# Mutating a minibinder against a phosphomevalonate dehydratase small subunit-like protein

The target is a phosphomevalonate dehydratase small subunit-like domain-containing protein from Planctomycetota.

Target sequence: MVKGRASGRALVCRAPFSFLGDVDMDTGEIIASGHERRGESIAGRVMIYPETKGSSSGCVVLMVLAKKGRQPAAIVLSKPADPNIVEGAIIAGVTLLCEPDEDLVASVPHGAVVEADAFEGLVRWLEPD

Starting binder: MRIVPVKSIYVSEVERLDDGSLRFRYERKNKNGEPEEYGYLTVSPDGTMRFSTPDKDHTAKFDPDIYEFLLKRFFD

Backbone model:
Amino acid sequence: MVKGRASGRALVCRAPFSFLGDVDMDTGEIIASGHERRGESIAGRVMIYPETKGSSSGCVVLMVLAKKGRQPAAIVLSKPADPNIVEGAIIAGVTLLCEPDEDLVASVPHGAVVEADAFEGLVRWLEPD
Amino acid sequence: MRIVPVKSIYVSEVERLDDGSLRFRYERKNKNGEPEEYGYLTVSPDGTMRFSTPDKDHTAKFDPDIYEFLLKRFFD
């Protein structure tokens, strides 16, 4: 059984994310020019974004990161998970959730500690005071 | 504490096939915890990956390193 529960600090992105185009496959740092989270690493984060864009080559990026221990802790998508991200999550051992009951890109504070639970089908976090 | 229901995807079975390929059965669960879809990811020793569901089937060829990585991760 692959790990179904993970936690980490939220990395919230408003735009579709491309593992091949947006991230440095050696470090996990977001390097795409103009990206709102440029300079931050995806390593160990609970990534929260609308959808993954790009080809099946993105799963290779996730695998390379996983070999180095730099993969995200979880991926939470607003939209349905397409086959490419399912493949990548399986290969990299990343918890994958999608289609939340509310817009988590809008609701989850960037940097909040988030638990992603594929067994219970839940995302949870503490609201800031 | 905020709690938001989501759909989930997880691997339910991992099997090494007779030809040496590794097959991962994944499941999608709806927000009621009920199975919604089953599918398979199969990775051959030459790095060929096959992703299949009842409605779709596609194949891509990658570096054989993917096979060795998965073999070590799930079977060693």

All structures and binding effects described here were computed, and none was measured.

## Trial 1

With Ser8→Glu + Phe62→Thr + Ile66→Tyr, the binder scored below the starting design, which remained the baseline. Binder Ser8 had hydrogen-bonded to the backbone of target Ala118, whereas glutamate only rested against that residue. Binder Phe62 had covered target Cys59 and Val60, a contact the smaller threonine did not keep. Tyrosine at binder position 66 still met target Met63. The lost hydrogen bond and the lost hydrophobic cover were both plausible costs.

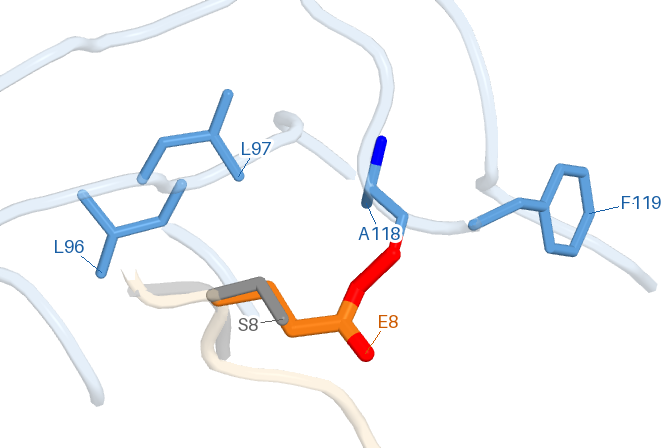
Ser8→Glu near target Leu96, Leu97, Ala118 and Phe119, with the old side chain in gray, the new one in orange and target residues in blue. Dashes in these pictures mark polar contacts in a single prediction; only those that persist from model to model count as bonds in the text.

## Trial 2

The predicted effect of Lys7→His + Lys29→Met + Phe69→Leu was negative. Histidine at binder position 7 kept the backbone hydrogen bond to target Cys98 but lost lysine's salt bridge to target Glu99. Methionine could not replace the hydrogen bond from binder Lys29 to the backbone of target Phe119. On the binder's helix, Leu69 only grazed a surface that phenylalanine had covered, including target Met63, Lys67 and Ile91. With losses at every mutated site, none could be singled out.

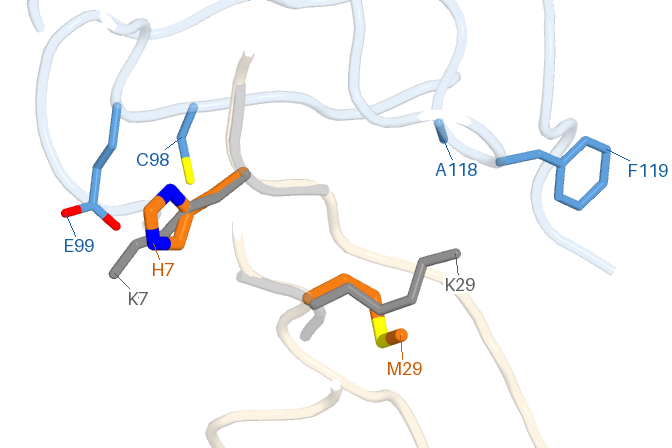
Lys7→His and Lys29→Met beside target Cys98, Glu99, Ala118 and Phe119.

## Trial 3

Arg28→Leu + Phe51→Tyr + Phe69→Leu scored about level with the baseline and was not kept. Binder position 28 gave up its hydrogen bond to the backbone of target Ala81, while Tyr51 lay against target Pro83, Val86 and Glu87 just as phenylalanine had. Binder Leu69 retained target Met63 and Lys67. Its tolerance here suggested that the lysine replacements mattered more in trial 2.

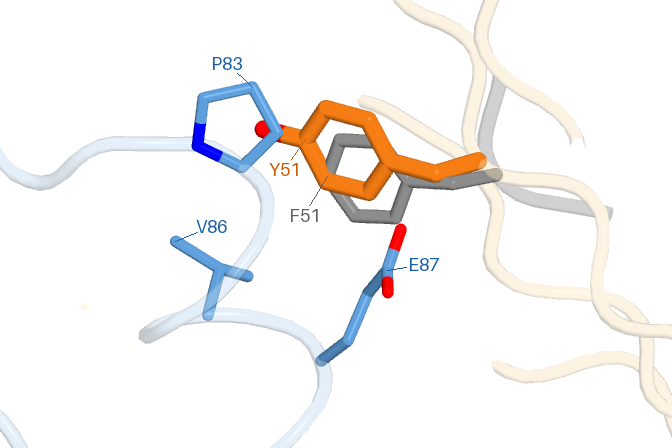
Phe51→Tyr against target Pro83, Val86 and Glu87.

## Trial 4

Ile3→Trp + Val4→Phe + Phe62→Tyr made no clear difference to predicted binding. In the binder's first strand, Trp3 extended its contacts to target Glu115 and Val123, but Phe4 lost valine's packing against target Pro100, Asp101 and Leu104. Neighboring binder Arg2 also lost its backbone pairing with target Trp125. Binder Tyr62 kept the ring contacts and added hydrogen bonds to target Ser56. Gains and losses may have cancelled, and the baseline stood.

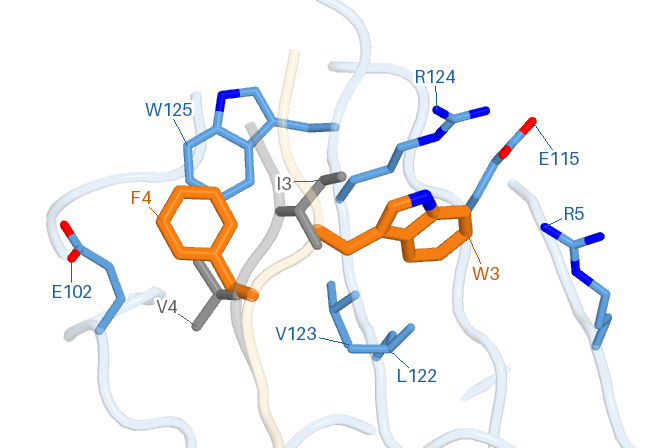
Val4→Phe and Ile3→Trp near target Glu102, Glu115, Leu122, Val123, Arg124 and Trp125.

## Trial 5

A binder carrying Pro5→Arg + Tyr10→Ile + Leu41→Ala was predicted to bind about as well as the baseline, which was retained. Binder Arg5 preserved the backbone hydrogen bond to target Asp101 but not proline's packing there. Binder Ile10 reached target Ala118 and Phe119, where tyrosine had made no lasting contact, while Ala41 no longer reached target Ile90. One hydrophobic contact seemed to have been traded for another.

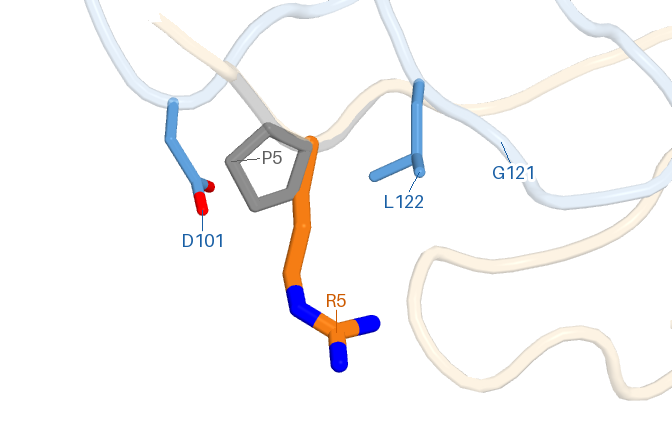
Pro5→Arg beside target Asp101, Gly121 and Leu122.

## Trial 6

Arg2→Ser + Val6→Arg + Tyr26→Pro scored far below the baseline. Serine removed the salt bridges from binder position 2 to target Glu102 and Glu127. Binder Arg6 kept most of valine's contacts but placed a charge among the nonpolar target residues Leu97, Pro100, Leu122 and Val123. Binder Pro26 lost contact with target Val86. Because proline lacks a backbone NH, it may also have disturbed the binder's third strand. Either that or the poorly placed charge could have explained the large drop.

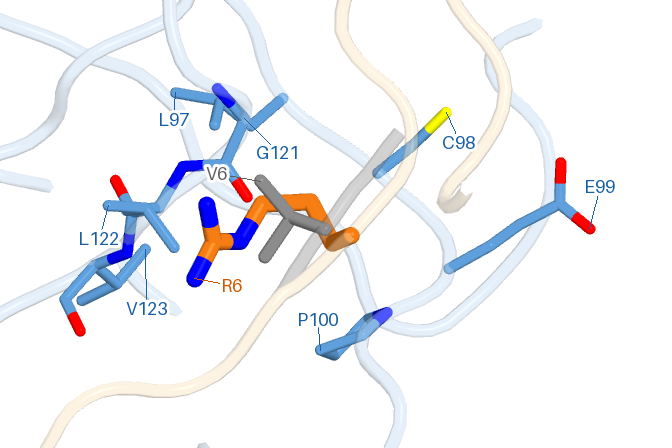
Val6→Arg among target Leu97, Pro100, Gly121, Leu122 and Val123.

## Trial 7

Lys29→Arg had a positive predicted effect and became part of the baseline. Arginine, in the binder's third strand, hydrogen-bonded to the backbone of target Phe119 as lysine had. Elsewhere, binder Tyr10 gained contact with target Phe119 and binder Ile9 with target Val86, while binder Phe69 lost target Met63. The guanidinium group may have offered better hydrogen-bond geometry, though the contacts alone did not establish why this single mutation helped.

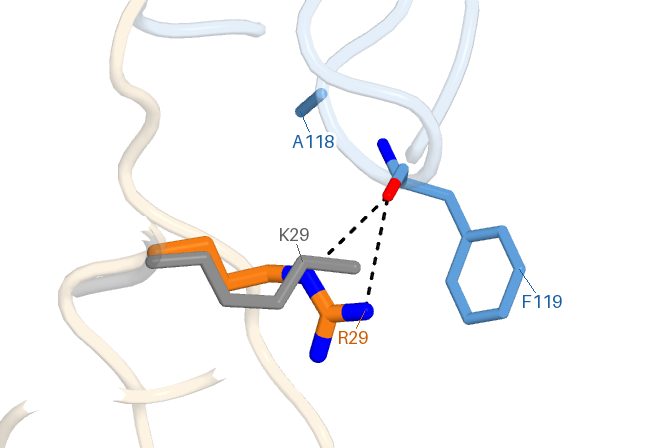
Lys29→Arg next to target Ala118 and Phe119.

## Trial 8

Ile3→Val left the design scoring essentially the same, so it was not adopted. Valine still lay against target Leu122 and also touched target Arg124. Both isoleucine and valine are branched, nonpolar residues that suit a strand, and the extra carbon at binder position 3 appeared to contribute little.

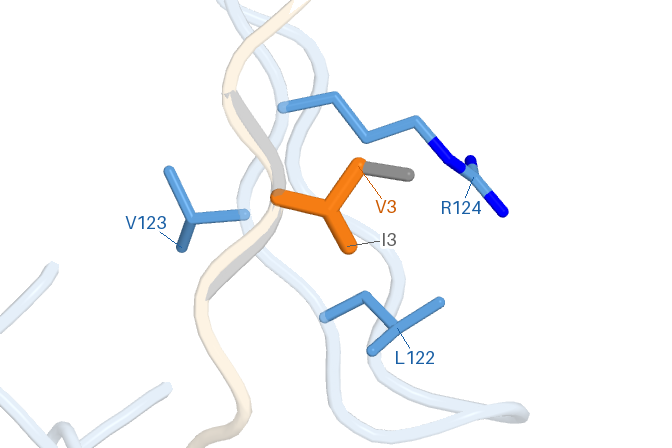
Ile3→Val beside target Leu122, Val123 and Arg124.

## Trial 9

After Ile3→Tyr + Ser8→Ile + Phe74→Ser, the design was predicted to bind worse. Binder Tyr3 touched target Arg124 instead of Leu122, and binder Ser74 lost phenylalanine's contact with target Met1. Binder Ile8 gave up the hydrogen bond to target Ala118 and engaged target Cys98 and Glu99 instead. As in trial 1, losing the serine hydroxyl accompanied a decline, although other mutations were present both times.

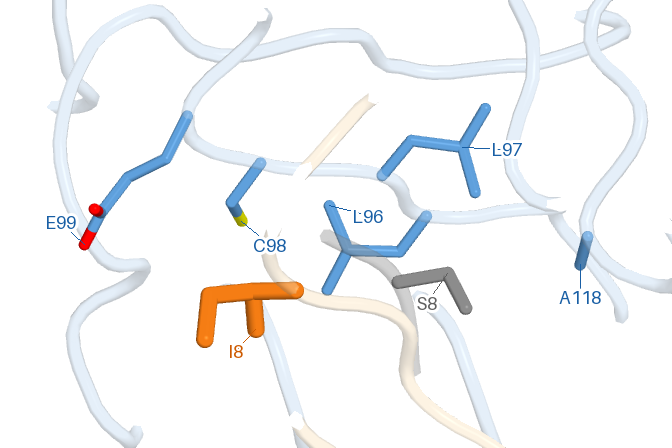
Ser8→Ile near target Leu96, Leu97, Cys98, Glu99 and Ala118.

## Trial 10

The predicted effect of Arg2→Pro was neutral, and the baseline kept its arginine. Proline lost the salt bridges to target Glu102 and Glu127 but preserved the backbone hydrogen bond and packing with target Trp125. Those charge pairs therefore seemed dispensable, perhaps because water competes for them near the binder's terminus. This pointed to the mutations at binder positions 6 and 26 as the likelier causes of the drop in trial 6.

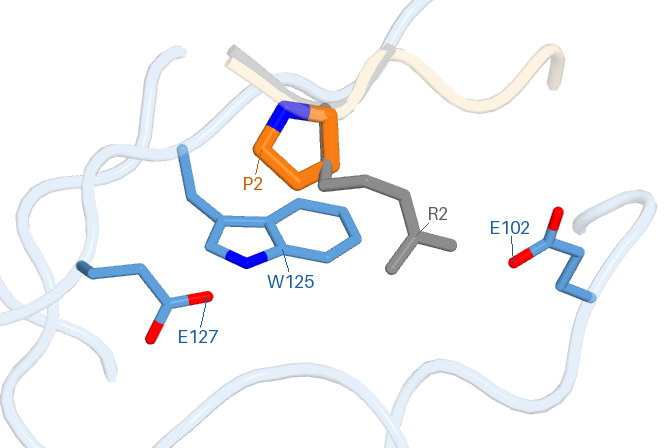
Arg2→Pro near target Glu102, Trp125 and Glu127.

## Trial 11

Val6→Ile + Ile9→Val + Phe51→Tyr scored on a par with the baseline and was set aside. Binder Ile6 kept all of valine's contacts and added target Cys98. Binder Val9 still touched target Val86 and paired its backbone with target Leu96, and binder Tyr51 matched phenylalanine's contacts. These sites apparently accepted small changes that preserved their branched or aromatic character.

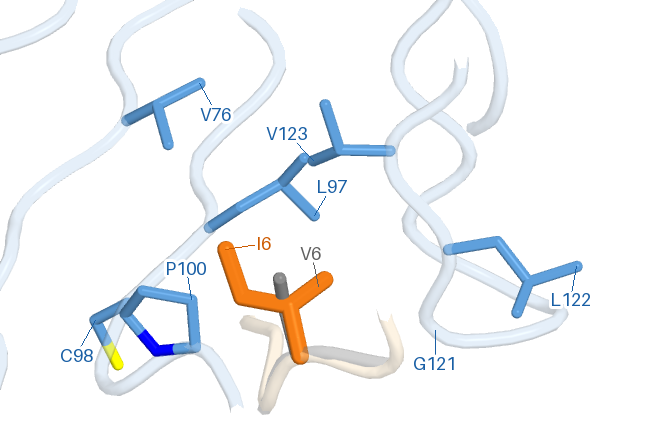
Val6→Ile among target Val76, Leu97, Cys98, Pro100, Gly121, Leu122 and Val123.

## Trial 12

With Arg2→Gln + Val11→Leu + Val14→Ile, predicted binding was neither better nor worse, and nothing was carried forward. Binder Gln2 lost the salt bridges but held on to target Trp125, in keeping with trial 10. In the binder's second strand, Leu11 exchanged contact with target Ile90 for target Met1, which binder Ile14 also reached. Shifting this packing toward the target's N-terminus brought no evident net benefit.

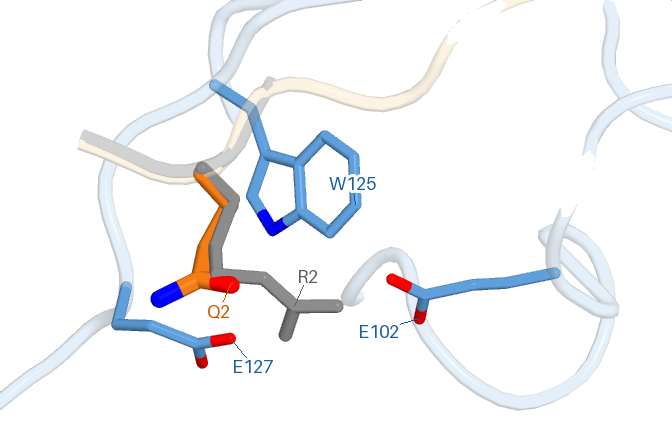
Arg2→Gln beside target Glu102, Trp125 and Glu127.

## Trial 13

Phe51→Tyr + Phe69→Leu + Phe74→Asn had no appreciable predicted effect, leaving the baseline unchanged. Binder Tyr51 again reproduced the original contacts, while Leu69 kept target Lys67 but lost target Ala66. Binder Asn74 stayed against target Met1 and hydrogen-bonded to its backbone. The two helix positions thus did not seem to require aromatic rings.

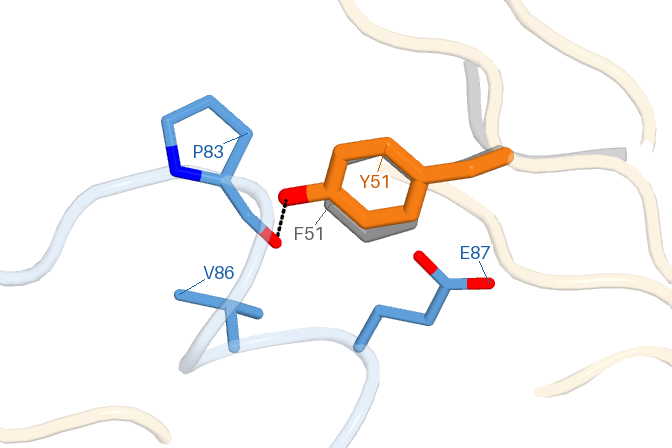
Phe51→Tyr alongside target Pro83, Val86 and Glu87.

## Trial 14

Pro5→Arg + Tyr26→Phe + Phe62→Tyr scored above the baseline and replaced it. Binder Arg5 kept the backbone hydrogen bond to target Asp101, and its packing moved to target Leu122. Binder Phe26 still covered target Val86 and Ile90, a nonpolar patch that may suit a ring without a hydroxyl. Binder Tyr62 remained on target Cys59 and Val60, and binder Phe69 regained target Met63. The mutations at positions 5 and 62 had each appeared in neutral combinations, but no trial isolated the source of this gain.

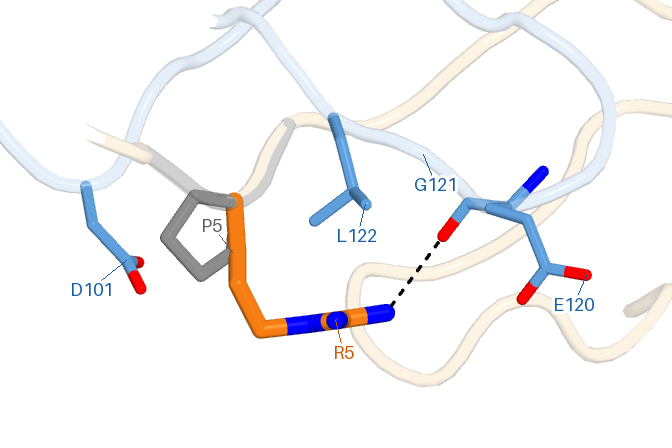
Pro5→Arg near target Asp101, Glu120, Gly121 and Leu122.

## Trial 15

The design with Met1→Ser + Tyr10→Val + Lys31→Arg was predicted to bind better and became the baseline. Binder Ser1 kept target Arg124 but released target Trp125 and Leu126. Binder Val10 retained target Ala118 and Phe119. Binder Arg31 preserved the hydrogen bond to the backbone of target Glu99, while losing lysine's salt bridge to target Asp101.

Elsewhere, binder His58 gained packing against target Pro83, and binder Arg73 a hydrogen bond to the backbone of target Ile91. Valine's preference for strands may have helped, but the mutated residues mostly shed contacts, so their interactions did not readily explain the gain.

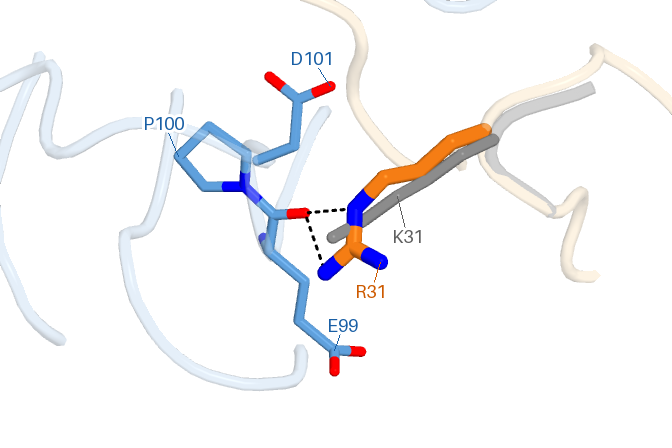
Lys31→Arg beside target Glu99, Pro100 and Asp101.

## Trial 16

For Arg2→Asn + Leu41→Pro + Lys56→Gly, the predicted effect was negative. Binder Asn2 lost the salt bridges but added a hydrogen bond to the backbone of target Trp125. Binder Gly56 lost only a faint contact with target Pro83. Leucine at binder position 41 had packed against target Glu87 and Ile90, whereas proline scarcely reached Ile90, and binder Phe26 lost that target residue too. Since alanine at position 41 was tolerated in trial 5, disruption of the binder's sheet by proline or glycine seemed likelier than a simple loss of bulk.

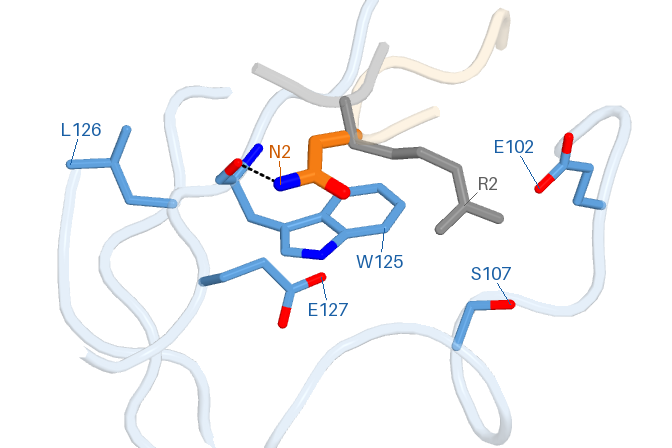
Arg2→Asn near target Glu102, Ser107, Trp125, Leu126 and Glu127.

## Trial 17

Arg2→Asn + Ile9→Val + Phe51→Tyr scored about even with the baseline and was not kept. In place of salt bridges, binder Asn2 made hydrogen bonds to target Glu127 and the backbone of target Trp125. Binder Val9 and Tyr51 preserved their predecessors' contacts. Asparagine's tolerance here suggested that the proline or glycine had caused the decline in trial 16.

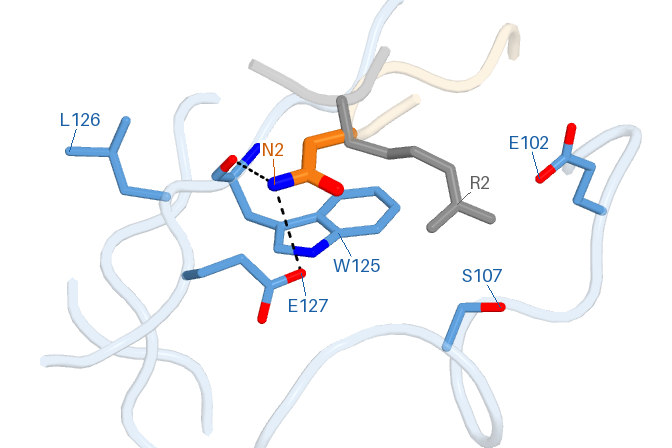
Arg2→Asn with target Glu102, Ser107, Trp125, Leu126 and Glu127.

## The final design

The best design came from trial 15 and carried Met1→Ser + Pro5→Arg + Tyr10→Val + Tyr26→Phe + Lys29→Arg + Lys31→Arg + Phe62→Tyr. It was predicted to bind far better than the starting design, with a confidently modelled interface.

Final binder: SRIVRVKSIVVSEVERLDDGSLRFRFERRNRNGEPEEYGYLTVSPDGTMRFSTPDKDHTAKYDPDIYEFLLKRFFD

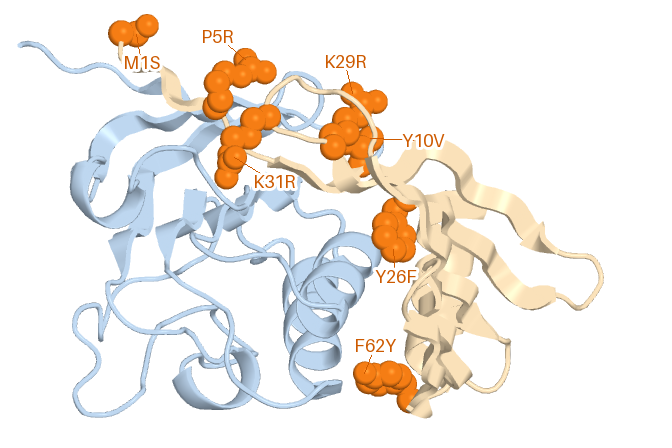
The final complex, with the target in pale blue, the binder in pale orange and side chains that differ from the start as orange spheres.

## What this target wants from a binder

The predictions favored an extended binder segment, positions 2 to 9, pairing its backbone with target Trp125, Val123, Asp101, Gly121, Cys98 and Leu96. Branched nonpolar side chains suited binder positions 4, 6 and 9, while positions 2 and 3 were more permissive. Binder Lys7 and Ser8 looked worth preserving for their bonds to target Glu99 and Ala118, though neither was tested alone.

Nonpolar cover over the target's helices was also favored. Aromatic rings at binder positions 24, 26 and 51 covered the patch around target Val86 and Ile90, and another at position 62 covered target Cys59 and Val60. In the final model, binder Tyr62 also hydrogen-bonded to target Ser56, and binder Ile66, Phe69 and Leu70 met target Ile91. Arginine at binder position 29, bonded to the backbone of target Phe119, was the only mutation predicted to help when tested by itself.

The predictions argued against a charge at binder position 6, proline at positions 26 or 41, glycine at 56, and small or nonpolar replacements that cost the contacts at 62 and 29. Each of these warnings was inferred from combined mutations.